# Nanobody variants against a bacterial GAF domain-containing protein

The target is a GAF domain-containing protein from bacteria.

Target sequence: MNGDVSEMNALLGEIKTFLMKSLGAKHLRLNVMSPKTSKLQMIAYTDGFDSEEVKISLSKGQGCSGKAWNTKMEAISDLRKDVQWISDEDQKRVKSGLSVILSIPLLDPDEPKLKKVIGTMTIDSTEHVYDALKKAVPVLTPYVLKMSALVKKSGL

Starting nanobody sequence: QVQLVESGGGSVQAGGSLRLSCAASGQTSSIFAVGWFRQAPGKEREGVAALFTVSGITYYADSVKGRFTVSLDNAKNTVYLQMNSLKPEDTALYYCAAAKDVPLDPLNPDEYDYWGQGTQVTVSA

Folding the sequences together gives this model.
């Protein structure tokens, strides 16, 4: 259990380093949420999340991560333009100065036909990197697959 | 500082196999990627295979996909390149390289910081 979270955090660190270099970004945060308790709860994250943020719990369809969970597709929010129709949880993140959130569903590698979502990987930033982050999604596929395998192995 | 020492090169007939080794020493905990590169006489150094040390994700040049496999033994701080179904065009000096930052293009030699001296692979028809 703790070793699995350590592996997830290490992978998030590699992804963060890659994206900061690729996007020219100075601020990025990444987290992984799992719906094991019927709500998405954060199970791994990079530095910069406070104790209130790590306790956030999202229902299906709620927030950027809940939307990715519900639709089984990546979801991206430009919090500088489309604040009005984001969830209450995303509105809280806008109040903390976030500009963009991208959530990518982690699919169960053992049940590809069902496209079962076993977690989400979320990337956020206070910088306006919406277009660059959206263009990076296909490049992240190997990382998404590796994270999905780690989440499945962990049972979280 | 990181030191890299390649071994396992040699001569083989086409269709044969070789396994290259790259022993790493020094501050290896600062390494985020390891790659194999090759250079034939009169040609530019080109990426062959690479591995990210944390994720284990591998990358291969199209010319070697399905024939070459890169792997890492963390306990021995050693990176391997298994080369199967060798062709005369695989003849080159093979280098192991390590990056202290995550490469955007893991097959680009300009993104690598530490280099070994190289080991010769010669494939005869």

All structures and binding changes described here are computed predictions rather than measurements.

## 1. Y59H/V102L/E111D

In the starting binder, Y59 grazes target P142, V102 rests on target T17 and F18 with a backbone hydrogen bond to target K21, and E111 forms a salt bridge with that lysine. Is Y59H/V102L/E111D likely to gain or lose affinity?

It is likely to lose a great deal, and no reliable binding pose emerges. The shorter aspartate may fail to reach the lysine, but the mutations cannot be judged separately. The starting design remains the parent sequence, on which variants are built.

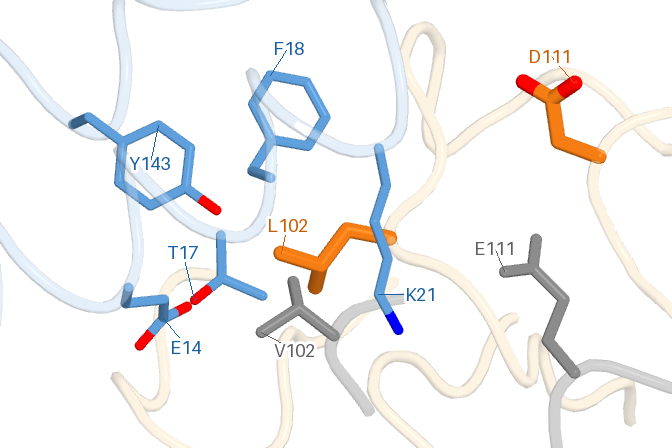
V102L and E111D near target E14, T17, F18 and K21, with old side chains gray, new ones orange and target residues blue. The close-ups each come from a single predicted structure, whose polar contacts are dashed; the description keeps to bonds found in a majority of the models.

## 2. I57F

Binder I57, in CDR2, lies against target P142 and Y143. Say we introduce I57F: is the prediction a gain, a loss or no real change in binding?

A predicted gain, and this variant becomes the parent sequence. Phenylalanine keeps the same partners, and its flat ring may cover the proline and tyrosine better. Elsewhere, binder F32 now meets target E14 and binder V54 meets target L11, while binder F52 leaves target Y143 and binder D101 loses its salt bridge to target K21.

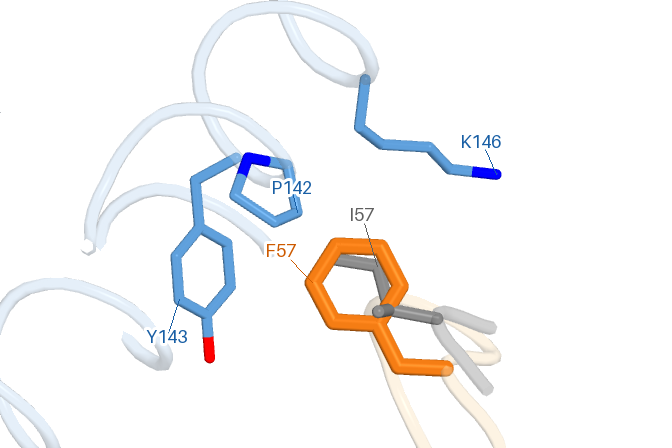
I57F beside target P142, Y143 and K146.

## 3. S55G

Binder S55, in CDR2, makes backbone and side-chain hydrogen bonds with target E14. Is S55G likely to strengthen binding?

No, it is predicted to weaken it sharply, leaving no dependable pose. Glycine has no hydroxyl to offer the glutamate and may also loosen the loop.

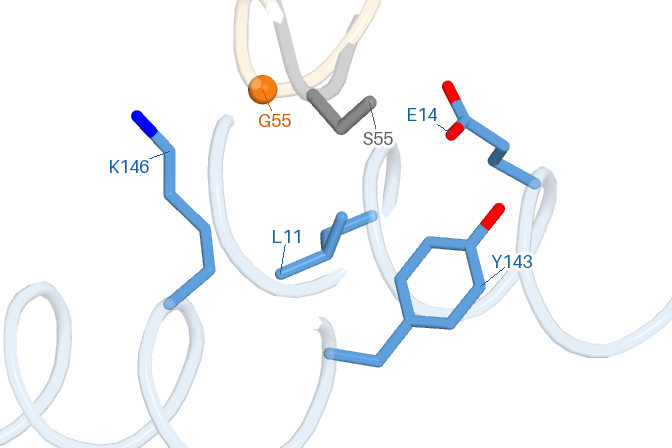
S55G overlaid on the parent pose, near target L11, E14, Y143 and K146.

## 4. E111Y

Binder E111, in CDR3, pairs with the positive charge of target K21. Should we expect E111Y to bind more or less avidly than the parent sequence?

Far less avidly, the prediction says, and the binder's placement becomes uncertain. Neutral tyrosine cannot form the salt bridge, which suggests that the charge pair matters in this parent.

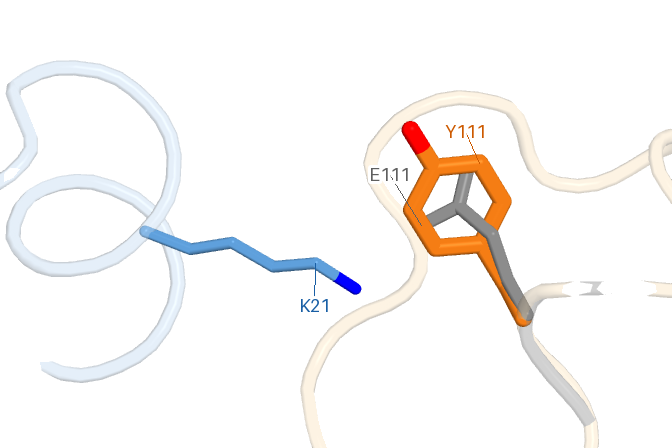
E111Y overlaid on the parent pose, beside target K21.

## 5. F32H/S55P/E111D

Binder F32, in CDR1, leans on target E14, binder S55 hydrogen-bonds to the same glutamate, and binder E111 pairs with target K21. What is the call on F32H/S55P/E111D: keep, cut or indifferent?

Cut; predicted binding is much worse, with no convincing complex. Proline lacks both serine's hydroxyl and its backbone NH, a plausible cause, though the other mutations may contribute.

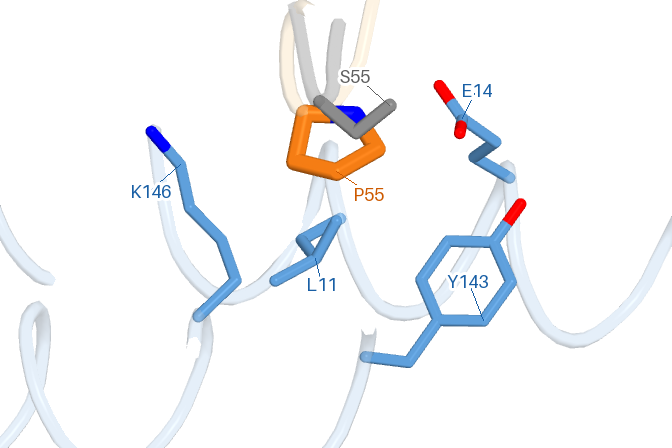
S55P overlaid on the parent pose, near target L11, E14, Y143 and K146.

## 6. F57E

Binder F57 covers target P142 and Y143. What is the predicted effect of F57E on binding?

Strongly negative, and no trustworthy pose is found. Glutamate is costly to remove from water and probably suits this largely nonpolar patch poorly.

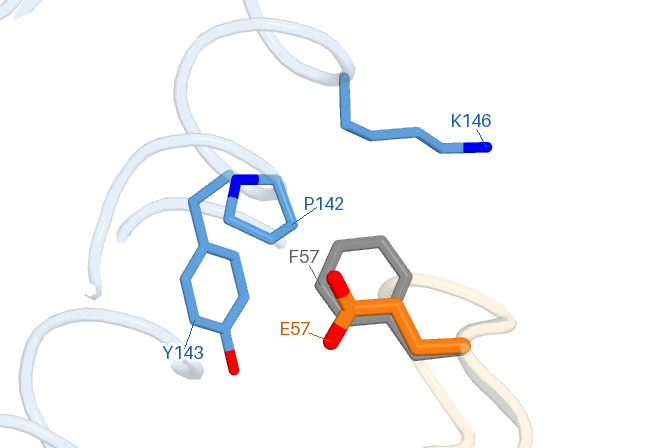
F57E overlaid on the parent pose, beside target P142, Y143 and K146.

## 7. S55H/F57L/E111I

On the binder, S55 hydrogen-bonds to target E14, F57 sits on target P142 and Y143, and E111 pairs with target K21. Is S55H/F57L/E111I likely to gain or lose affinity?

A large loss is predicted, without a credible pose. Removing the serine hydroxyl and the salt bridge could account for it, so the result says little about leucine itself.

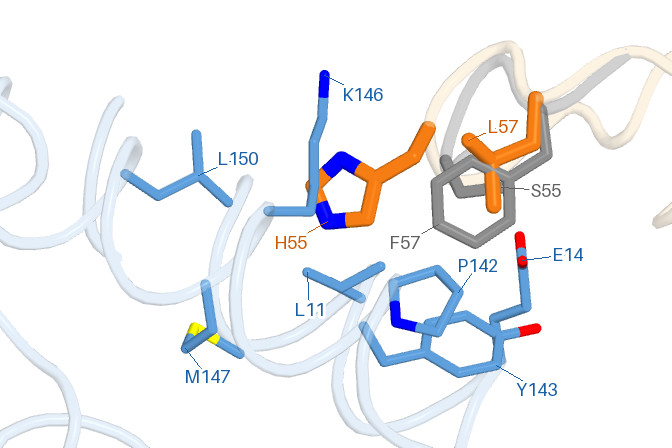
S55H and F57L overlaid on the parent pose, near target E14, P142, Y143 and K146.

## 8. F52Y

Binder F52, in CDR2, presses against target E14. If we make F52Y, should we expect a gain, a loss or no real change?

A large loss in predicted binding. Tyrosine still touches target E14, but binder F32 no longer does. The added hydroxyl may be hard to accommodate, although this small change in contacts hardly explains the size of the drop.

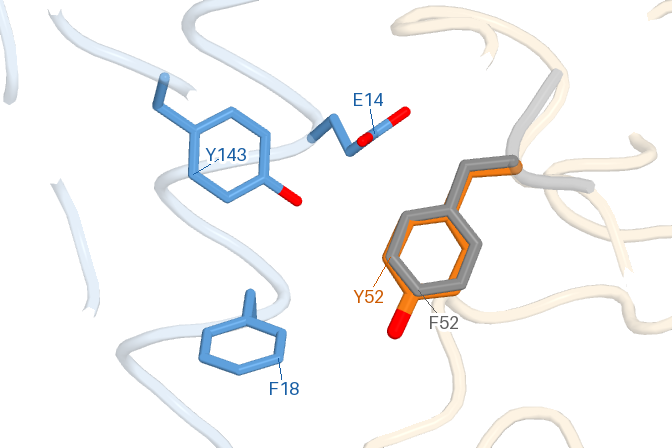
F52Y beside target E14, F18 and Y143.

## 9. F32N/F57L/L104T

Binder F32 contacts target E14, binder F57 contacts target P142 and Y143, and binder L104, in CDR3, lies across target F18, K21 and S22. Is F32N/F57L/L104T likely to strengthen binding?

Yes, predicted binding improves, and all three mutations enter the parent sequence. The binder shifts, setting its L57 against target F18 and Y143. Its N32 only brushes target A10 and E14, and its T104 only brushes target T17 and K21.

Binder F52 gains contact with target T17, binder V54 trades target A10 for E7, and binder S55 settles against target E14. Binder V102 leaves target T17 and F18. The benefit may come from a better seating of CDR2, but this variant cannot assign it to any one mutation.

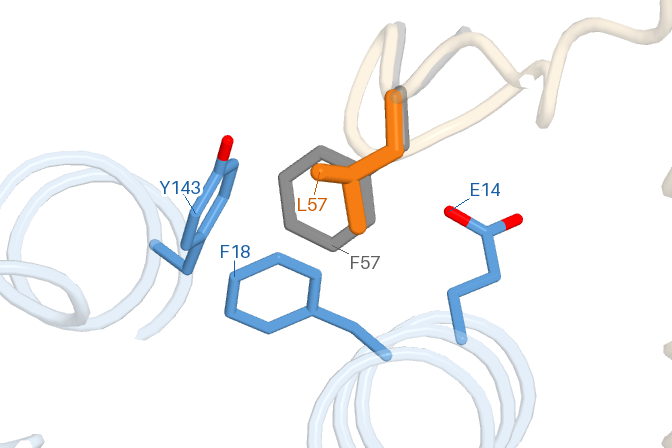
F57L with the old binder overlaid on the new pose, near target E14, F18 and Y143.

## 10. F52H/L57F/V102T

Binder F52 now rests on target E14 and T17, binder L57 on target F18 and Y143, and binder V102 on target A10, G13 and E14. Is F52H/L57F/V102T expected to bind more or less avidly than the parent sequence?

Much less avidly in the prediction, with no reliable pose. Histidine and threonine bring polarity to positions that may need nonpolar packing, and the larger phenylalanine could also contribute.

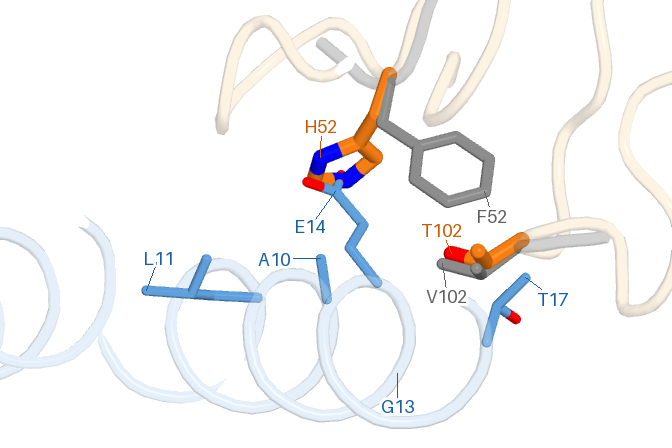
V102T and F52H overlaid on the parent pose, near target A10, G13, E14 and T17.

## 11. S55T

Binder S55 hydrogen-bonds to target E14 and nestles against both it and target Y143. Should S55T be kept, cut or treated with indifference?

Cut; modelled binding falls steeply and the pose becomes uncertain. Threonine retains a hydroxyl, so that group alone seems insufficient. Its extra methyl may crowd the site or turn the hydroxyl away from the glutamate.

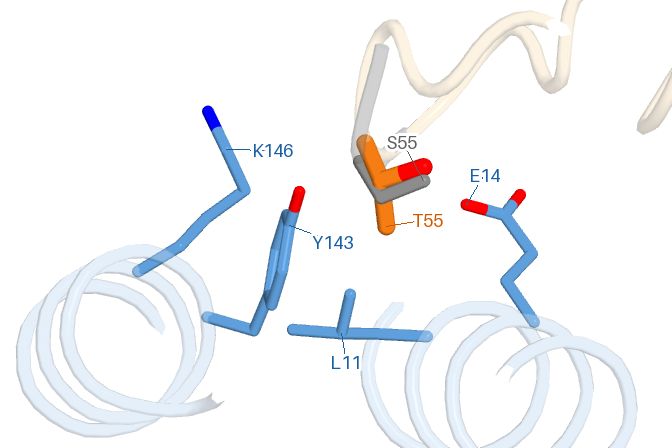
S55T overlaid on the parent pose, near target L11, E14, Y143 and K146.

## 12. N32F/F52Y/S55Y

Binder N32 skims target A10 and E14, binder F52 meets target E14 and T17, and binder S55 hydrogen-bonds to target E14 beside target Y143. What effect is N32F/F52Y/S55Y predicted to have on binding?

A very negative one, with no convincing arrangement of the partners. Every mutation adds bulk near target E14, so crowding is a reasonable guess, along with loss of the serine's hydrogen bonding.

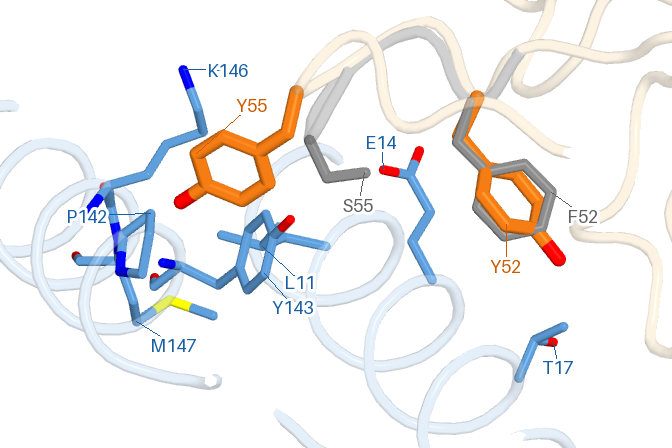
S55Y and F52Y overlaid on the parent pose, near target L11, E14, T17 and Y143.

## 13. T53R/S55D/V102F

In the binder's CDR2, T53 lightly touches target E14 and S55 hydrogen-bonds to it, while binder V102 sits on target A10, G13 and E14. Is T53R/S55D/V102F likely to gain or lose affinity?

It is predicted to lose heavily, and no dependable pose remains. Aspartate may repel the target glutamate, and the other two side chains may be too large, but these effects are not separated here.

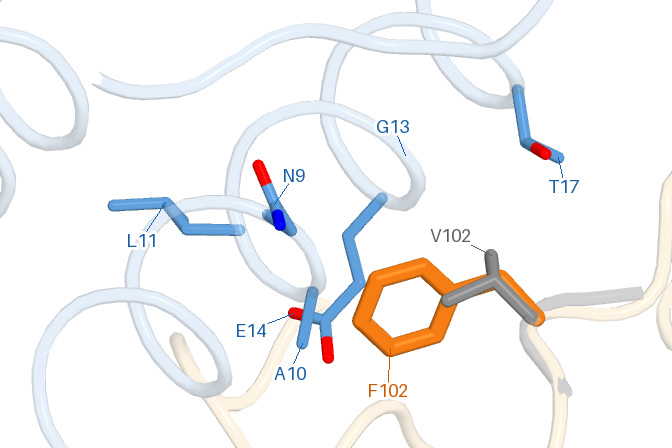
V102F overlaid on the parent pose, near target A10, G13, E14 and T17.

## 14. T104V

Binder T104 makes only glancing contact with target T17 and K21. Say we introduce T104V: gain, loss or no real change in predicted binding?

A large predicted loss. Valine settles on target K21 and S22, and the pose shifts. Binder V54, L57 and V102 pick up target A10, P142 and F18, respectively, while binder F52 loses target T17 and binder V54 loses target E7 and L11.

These contacts resemble the starting arrangement. A nonpolar residue here, like the original leucine, may draw the binder toward that less favorable seating.

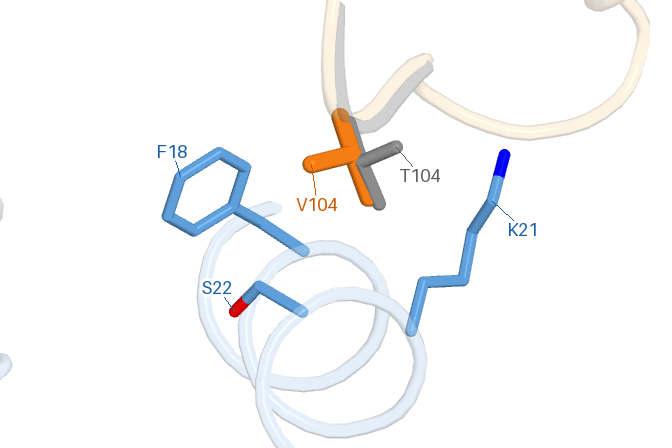
T104V with the old binder overlaid on the new pose, near target F18, K21 and S22.

## 15. P106R

Binder P106, in CDR3, fits against target T17 and K21. Is P106R likely to strengthen binding?

No, much weaker binding is expected, with no credible pose. Arginine brings a long, positive side chain toward the target lysine, and losing proline may also relax the loop's shape.

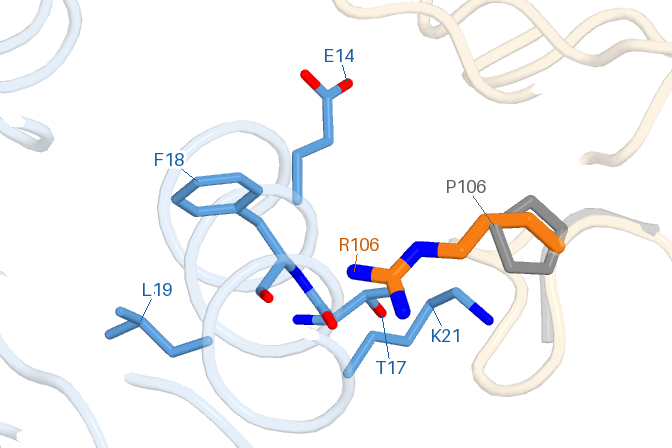
P106R overlaid on the parent pose, near target T17, F18 and K21.

## 16. N32D/Y59H/V102I

Binder N32 grazes target A10 and E14, binder Y59 in CDR2 lies along target K21, and binder V102 contacts target A10, G13 and E14. Would N32D/Y59H/V102I be expected to bind more or less avidly than the parent sequence?

Far less avidly, as computed, and its placement is unreliable. An acid near target E14, a smaller ring against target K21 and extra bulk against the helix are all possible causes.

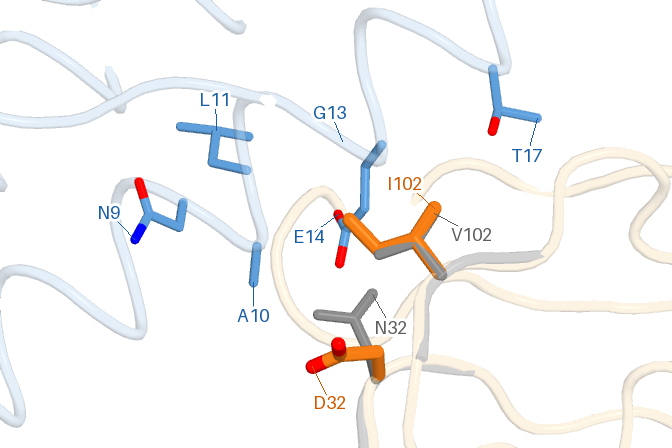
V102I and N32D overlaid on the parent pose, near target A10, G13, E14 and T17.

## 17. L57F

Binder L57 is tucked against target F18 and Y143. What is the call on L57F: keep, cut or indifferent?

Cut; predicted binding worsens greatly. Phenylalanine retains those partners and also reaches target E14 and I15, so lost contacts do not explain the result. The ring helped when it faced target P142 and Y143, but may be too bulky or rigid for the shifted pose.

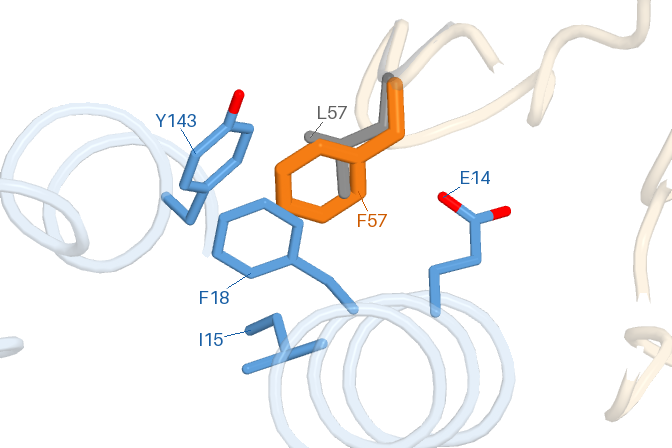
L57F beside target E14, I15, F18 and Y143.

## 18. Y59Q

Binder Y59 rests against target K21. What is the expected effect of Y59Q on binding?

Strongly negative, with no trustworthy pose predicted. An aromatic ring can support a lysine's hydrocarbon chain and attract its charge, and glutamine is probably a poor substitute. The parent sequence stays as it is.

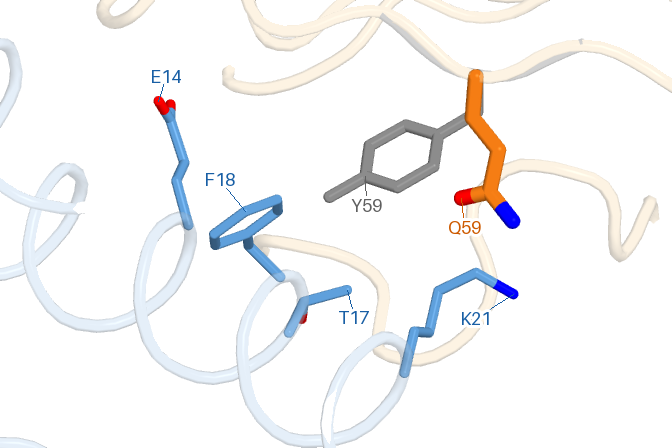
Y59Q overlaid on the parent pose, near target E14, T17, F18 and K21.

## Which design comes out best?

Variant 9 does, differing from the start by F32N/I57L/L104T. Its predicted binding is far better than the starting design's, although confidence in the modelled interface is only moderate.

Final sequence: QVQLVESGGGSVQAGGSLRLSCAASGQTSSINAVGWFRQAPGKEREGVAALFTVSGLTYYADSVKGRFTVSLDNAKNTVYLQMNSLKPEDTALYYCAAAKDVPTDPLNPDEYDYWGQGTQVTVSA

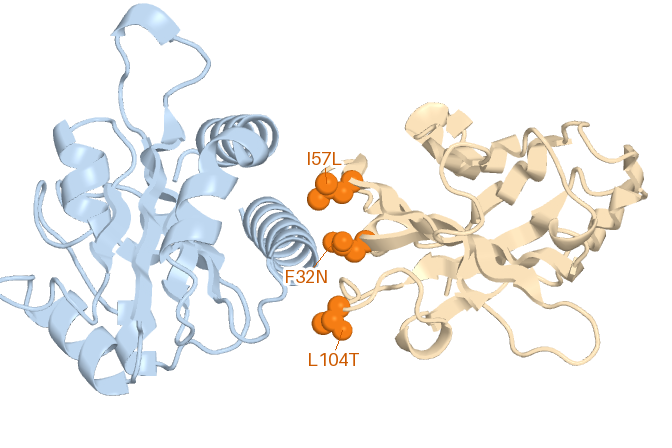
The whole final complex, with the target pale blue, the binder pale orange and side chains that differ from the start as orange spheres.

## What does this target want from a binder?

The predictions favor a binder whose CDR2 and CDR3 follow the target's helical face from E7 to K21 and reach neighboring Y143. Target E14 is central. Binder S55 hydrogen-bonds to it, binder F52 lies against it and target T17, and binder V54 adds a backbone hydrogen bond while touching target E7 and L11. Serine is preferred at binder position 55, where even glycine and threonine fare badly, and phenylalanine is preferred over tyrosine at 52.

Around that center, the favored binder has leucine at 57 for target F18 and Y143, an aromatic tyrosine at 59 for target K21, and compact valine at 102 for target A10, G13 and E14, though that valine is never changed alone. Binder P103 makes a backbone hydrogen bond to target T17, and binder P106 rests on target T17 and K21. Polar threonine at binder position 104 appears to support this pose despite touching little.

The predictions argue against added bulk around target E14, a charge at binder position 57 or 106, and a nonpolar side chain at 104. In the earlier pose, they also disfavor removing the acid at binder position 111. Extra contact is no guarantee of improvement, and a side chain favored in one pose can be disfavored once the binder shifts.